# Nanobody mutants modelled against CheY

The target was chemotaxis protein CheY from Azospirillaceae.

Target sequence: MPVAESVRVICVDDQESMLRLHRYAFAQLGIKMVTECTSAAAALEAVRSSDFHLMTLDWNMPGTDGLTLFKMLRGNPKTAKLPIVMVTGNAEEHSVKTAIAAGVRLFLKKPVAVKDLKIRVEAAIGKLT

Starting nanobody, numbered sequentially along the chain: QVQLQESGGGLVQPGGSLRLSCAASGDISGVLIVGWYRQAPGHQRELVAVKIEGVGAFYTESVKGRFTISRDNARKMVYLQMNSLKPEDTAVYYCNAVKINPRGGSEDAYNYWGQGTQVTVSS

Predicted starting complex, target first:
């Protein structure tokens, strides 16, 4: 069972206000090692240079959107096993079916509540201690 | 482990209705996605409906408005209400539950399947 203080997470969302909410929610779980990225390009660089236990990934981002980034990460052996929680404000039916077909298995609806985040984190990496 | 058992299939006239049930047993903690798939002879298994805990229910276009997926966690049941059935809906229907493997990535999720229940819509 992972110790929350040792967990490293990366949060990807083009809105800095959302990243602050995610950092706050993770802090409530005892997870303080949070890397914030505002673009897919920044996220790709971060995962190239560091290892993470979990990613939260906003779906709707300008340029390279969340699903496209998910597919890129799954196509790279270094990150192919990285647990990814897809975060969405309003899930569109065709988009959700496409994401499931692409292999997305963890979803979180905005606004991000600590309780809902905990469920996805523990499903992805085990119960926190 | 999770075990799934479907029931409620059968023969029905076009325009009729059926309700499929899926009973889950075992530890369903961490099961955040449940769904129904179907497979007709000579075809690949296709997604019919999926329910994502805390997010919503989603359907393939050909069944939208006619089928409704629901989940009763207290009873460990998943349902598919099928209305306005058409001959094209004839298939074996499979219940699916997805449990994420905590020691692996999302690609290492455990998929649990039932044995399937036959739905036949004849004119």

All structures and binding effects described here were computed rather than measured.

## p.Gly105Val

Gly105, in the nanobody's CDR3, grazed target Lys81 and Pro83. The valine mutant ranked about level with the starting design, which remained the running best. Val105 only brushed target Lys81, and binder Glu107 stopped packing against target Arg74. Valine was probably too short to reach new surface.

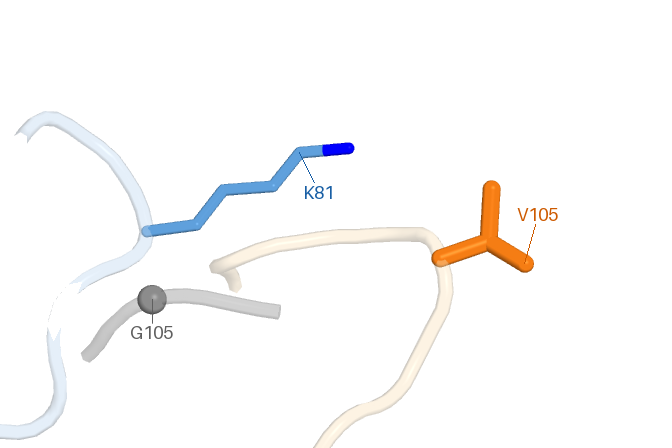
Binder p.Gly105Val near target Lys81, with the old binder overlaid on the new pose (old side chain gray, new orange, target residues blue). Throughout, dashed lines are the polar contacts of just the one model drawn; some don't hold up in repeat predictions, and the text doesn't count them.

## p.Gly105Phe

The same lightly engaged glycine was replaced with phenylalanine. The modelled interface improved, making this mutant the running best. Phe105 packed against target Pro2, His53 and Ile125, suggesting that a large ring could reach a patch that valine could not. Binder Val98 and Pro102 gained contacts, while binder Glu107 exchanged packing on target Arg74 for a backbone hydrogen bond with target Lys81.

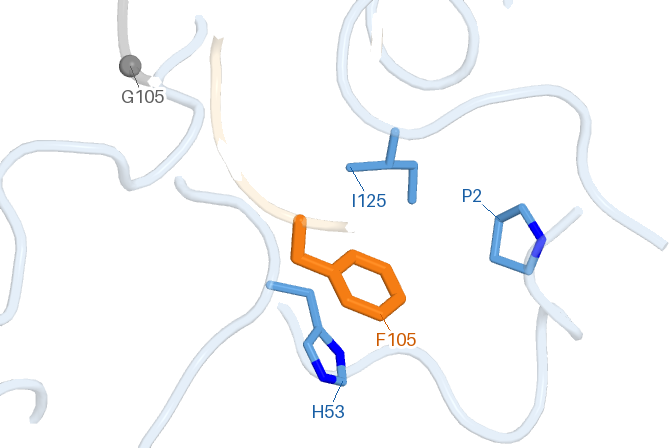
Binder p.Gly105Phe with target Pro2, His53 and Ile125, the old binder overlaid on the new pose.

## p.Val50Tyr

Val50 in CDR2 rested against target Ile100. With tyrosine there, the design ranked far worse. Tyr50 kept that contact, packed on target Lys97 and hydrogen-bonded to its backbone, but binder Phe58 lost target Ala91 and binder Val98 lost target Arg105. The bulky ring may have disturbed the surrounding fit.

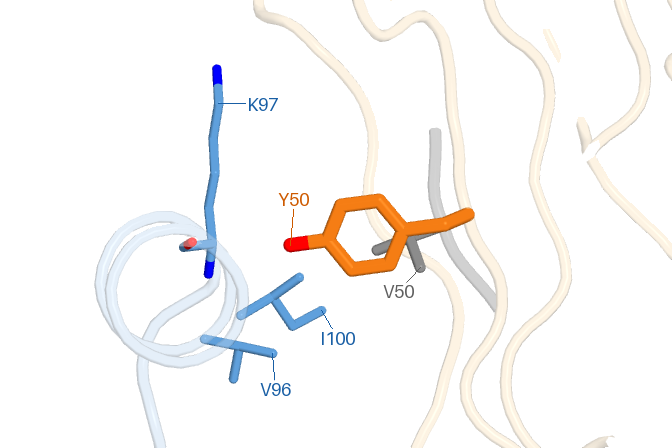
Binder p.Val50Tyr with target Val96, Lys97 and Ile100.

## p.Gly54Asp, p.Pro102Arg and p.Ser106Tyr

Gly54 in CDR2 skimmed target Lys109 and Arg120. In CDR3, Pro102 packed on target Ile125 and Gly126, and Ser106 lightly touched target Lys81, Pro83 and Ala124. The modelled interface deteriorated sharply. Asp54 formed a salt bridge with target Arg120 but approached the like-charged target Asp116. Arg102 lost target Ile125, and Tyr106 packed on target Lys81. Charge repulsion and lost packing were plausible causes, although no mutation was isolated.

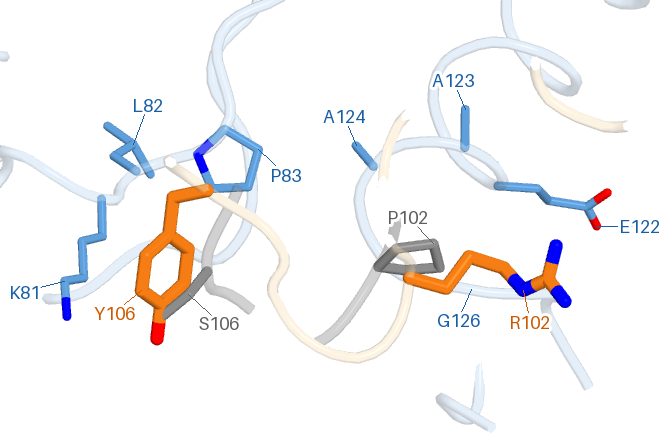
Binder p.Pro102Arg and p.Ser106Tyr with target Lys81 to Pro83, Glu122 to Ala124, and Gly126.

## p.Ile100Asp

Ile100 in CDR3 lay against target Arg105, Leu106 and Ala123. The aspartate mutant ranked much worse than the running best. Asp100 retained only target Ala123, and binder Pro102 and Phe105 also lost contacts. Despite the nearby arginine, this site appeared to need hydrophobic packing more than a negative charge.

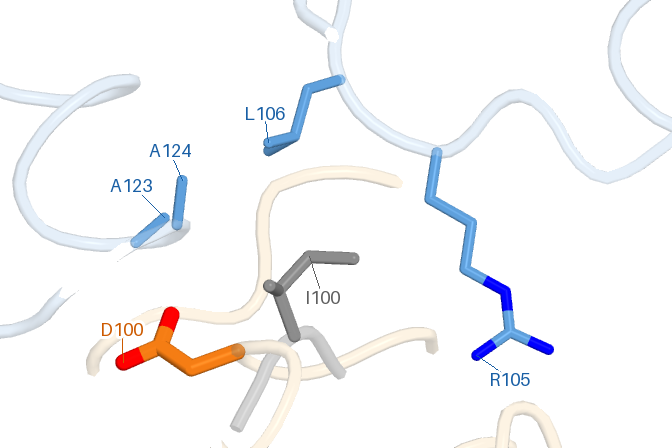
Binder p.Ile100Asp with target Arg105, Leu106, Ala123 and Ala124.

## p.Tyr59His

Tyr59 in CDR2 made only glancing contact with target Glu93. Histidine left the ranking essentially unchanged and was not carried forward. His59 was equally peripheral, so the position probably contributed little directly.

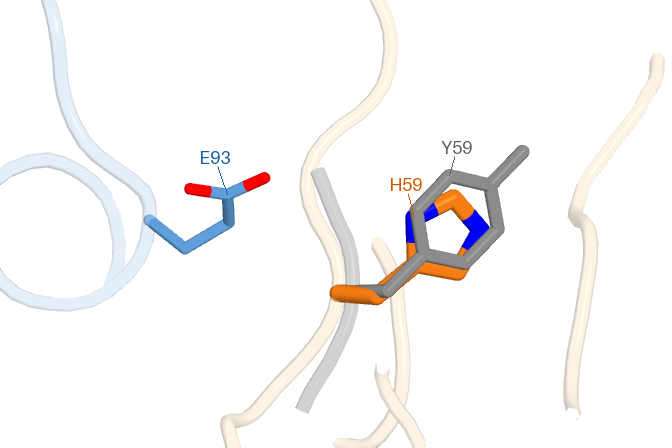
Binder p.Tyr59His beside target Glu93.

## p.Ile52Pro, p.Phe58Leu and p.Ala109Pro

In CDR2, Ile52 packed on target Phe107, and Phe58 on target Ala91, Glu93 and Val96. Ala109 in CDR3 met target Arg105. The combination ranked far worse. The model could not place this mutant reliably, leaving its contacts unknown. The prolines may have strained the backbone, or leucine may have covered too little surface.

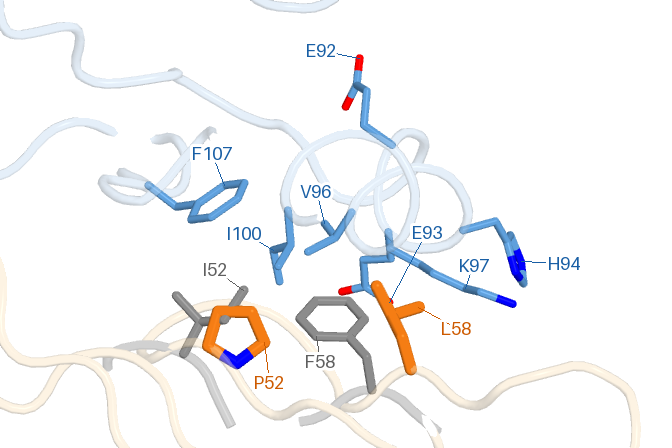
Binder p.Phe58Leu and p.Ile52Pro with target Glu92 to His94, Val96, Lys97, Ile100 and Phe107.

## p.Gly54Ile

Binder Gly54, which skimmed target Lys109 and Arg120, was changed alone to isoleucine. The modelled interface deteriorated markedly. Ile54 packed on target Asp116, Ile119 and Arg120, but binder Leu32, Ile33 and Ile100 lost their hold on target Ile119, Phe107 and Ala123, respectively. As with the aspartate combination, the loop may have needed glycine's small size or backbone freedom.

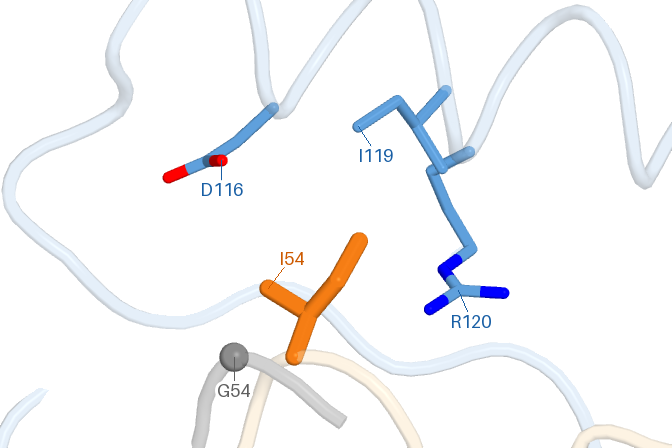
Binder p.Gly54Ile with target Asp116, Ile119 and Arg120.

## p.Glu107Tyr

Glu107 in CDR3 formed a salt bridge with target Arg74, packed on target Pro83, and hydrogen-bonded to the backbone at target Lys81 and Ile84. The tyrosine mutant ranked better and became the running best. Tyr107 gave up those polar bonds but packed against target Pro83, Arg105, Leu106 and Ala124. Covering this largely nonpolar patch apparently outweighed both that sacrifice and contacts lost by binder Leu32, Val98 and Ile100.

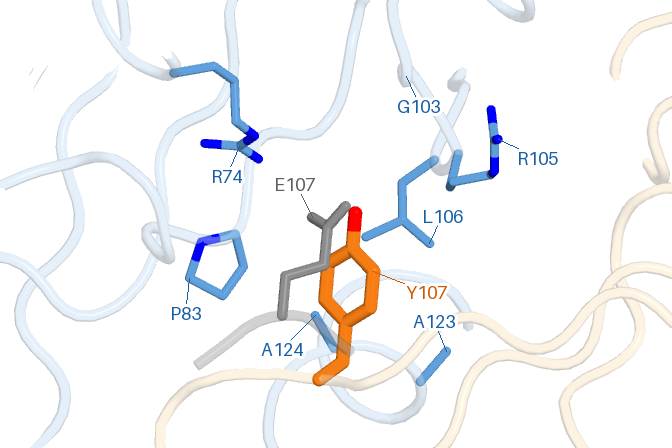
Binder p.Glu107Tyr with target Arg74, Pro83, Gly103, Arg105, Leu106, Ala123 and Ala124.

## p.Asn101Ser

Asn101 in CDR3 just reached target Ala123. Serine made no appreciable difference to the ranking, and the running best stood. Ser101 made the same faint contact, consistent with a minor role in the interface.

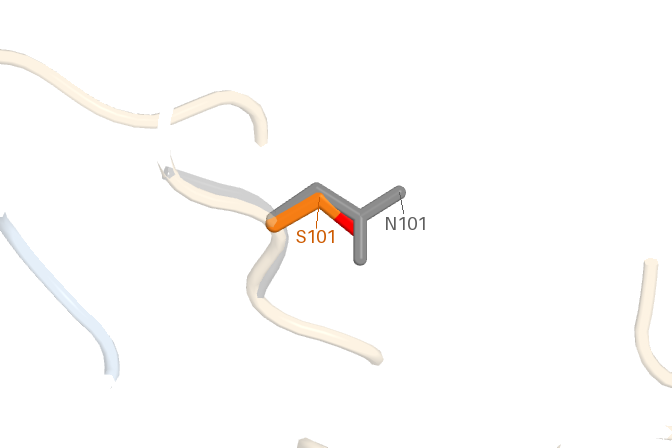
Binder p.Asn101Ser, with no target residue close enough to draw.

## p.Ile33Trp

Ile33 in CDR1 sat against target Arg105 and Phe107. Tryptophan caused the modelled interface to deteriorate. Trp33 kept both contacts and added target Ile100, while binder Ile100 shifted from target Arg105 to Leu106. Crowding was possible, but the contacts did not clearly explain the decline.

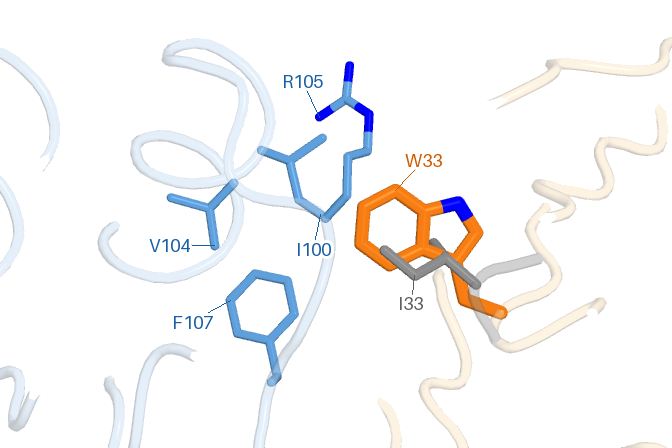
Binder p.Ile33Trp with target Ile100, Val104, Arg105 and Phe107.

## p.Ala57Gly, p.Pro102Val and p.Ala109Thr

Ala57 in CDR2 grazed target Glu93. In CDR3, Pro102 packed on target Ala123, Ile125 and Gly126, and Ala109 on target Arg105. This mutant ranked much worse. Gly57 and Thr109 preserved the earlier contacts, but Val102 lost target Ala123. Binder Ile100 traded target Ala123 for Leu106, and binder Tyr107 lost target Arg105. Removing proline may have loosened CDR3, though the individual effects could not be separated.

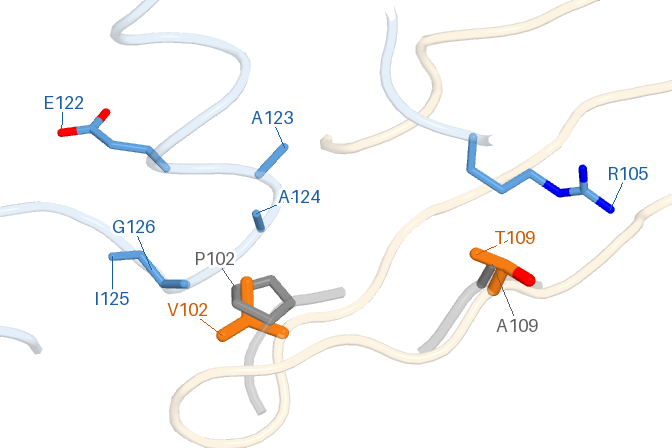
Binder p.Pro102Val and p.Ala109Thr with target Arg105 and Glu122 to Gly126.

## p.Gly30Asn, p.Ile100Leu and p.Phe105Tyr

Gly30 in CDR1 had no consistent target contact. In CDR3, Ile100 packed on target Arg105 and Ala123, and Phe105 on target Pro2, His53 and Ile125. The modelled interface improved, and all three mutations entered the running best. Asn30 reached target Ala123, Leu100 packed on target Arg105 and Leu106, and Tyr105 kept phenylalanine's partners. Binder Leu32 regained target Ile119, and binder Phe58 added target Glu92. Broader packing may have helped, but no single mutation could be credited.

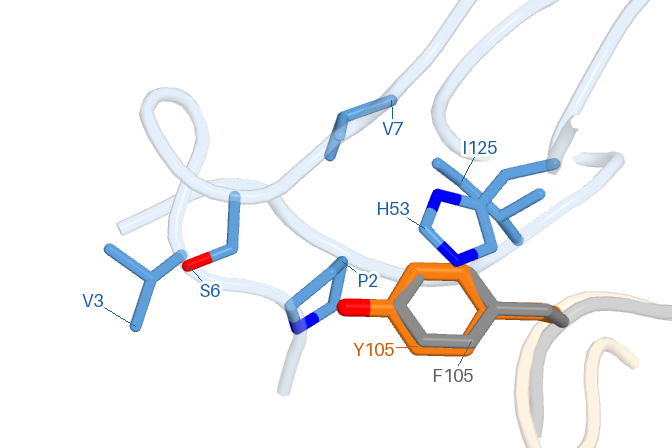
Binder p.Phe105Tyr with target Pro2, Val3, Ser6, Val7, His53 and Ile125.

## p.Val55Glu, p.Tyr59Phe and p.Tyr107Gln

In CDR2, Val55 packed on target Phe107 and Leu108, while Tyr59 brushed target Glu93. Tyr107 in CDR3 covered target Pro83, Arg105, Leu106 and Ala124. Together the mutations ranked far worse, and no dependable binding arrangement emerged. Placing a charge and a polar amide against largely hydrophobic patches was a likely cause, although neither was tested alone.

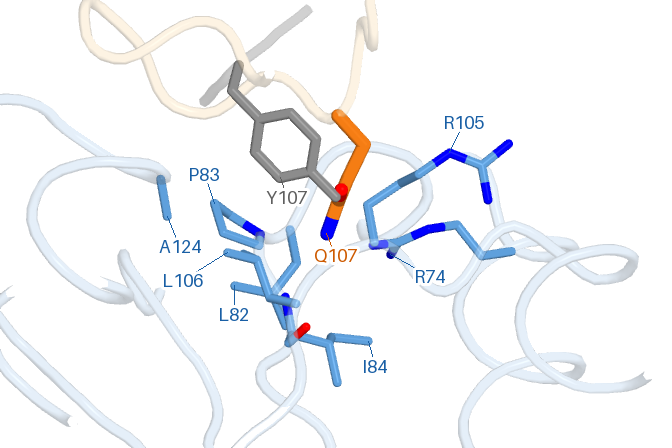
Binder p.Tyr107Gln, overlaid on the earlier design's pose, with target Arg74, Leu82 to Ile84, Arg105, Leu106 and Ala124.

## p.Phe58Gln

Phe58 in CDR2 lay across target Ala91, Glu92, Glu93 and Val96. With glutamine, the modelled interface deteriorated severely, and the nanobody's position became uncertain. This suggested that the broad aromatic face was an anchor, consistent with the earlier combination containing leucine here.

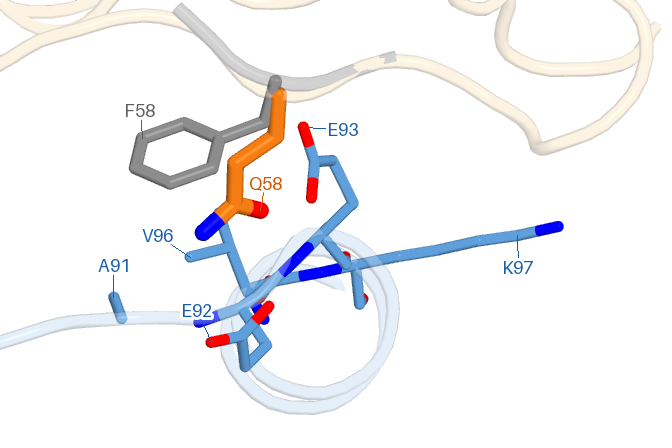
Binder p.Phe58Gln, overlaid on the earlier design's pose, with target Ala91 to Glu93, Val96 and Lys97.

## The resulting design

The overall best carried p.Gly30Asn, p.Ile100Leu, p.Gly105Tyr and p.Glu107Tyr. It ranked far better than the starting nanobody, and its interface was predicted with confidence.

Final sequence: QVQLQESGGGLVQPGGSLRLSCAASGDISNVLIVGWYRQAPGHQRELVAVKIEGVGAFYTESVKGRFTISRDNARKMVYLQMNSLKPEDTAVYYCNAVKLNPRGYSYDAYNYWGQGTQVTVSS

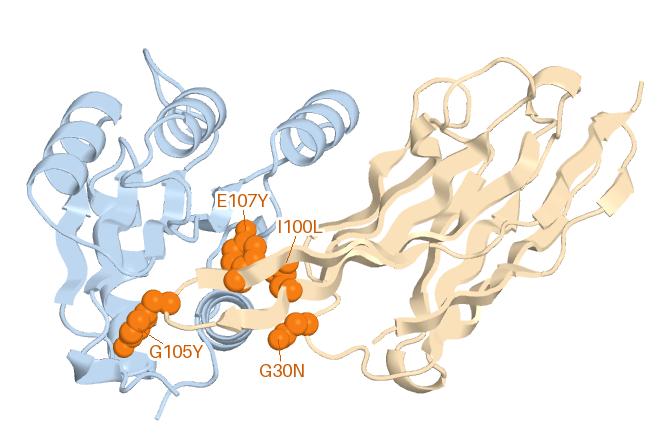
The final complex, with the target pale blue, the binder pale orange and side chains differing from the start as orange spheres.

## What the predictions favored

The predictions favored aromatic side chains at three binder positions: 58 against target Ala91 to Glu93 and Val96, 105 against target Pro2, His53 and Ile125, and 107 against target Pro83, Arg105, Leu106 and Ala124. Moderately sized aliphatic residues suited binder position 33 on target Arg105 and Phe107, position 50 on target Ile100, and position 100 on target Arg105 and Leu106.

Binder Ile52 and Val55 on target Phe107, Pro102 near target Ile125, and Ala109 on target Arg105 also appeared worth keeping, although they were changed only in combinations. The salt bridge from binder Lys64 to target Glu93 was present at the start and end but was never tested. Binder positions 59 and 101 tolerated the single mutations tried.

The predictions argued against large rings at binder positions 33 and 50, replacing binder Gly54, and polar or charged residues at binder positions 58 and 100. Above all, they favored covering the target's nonpolar patches without displacing neighbouring contacts.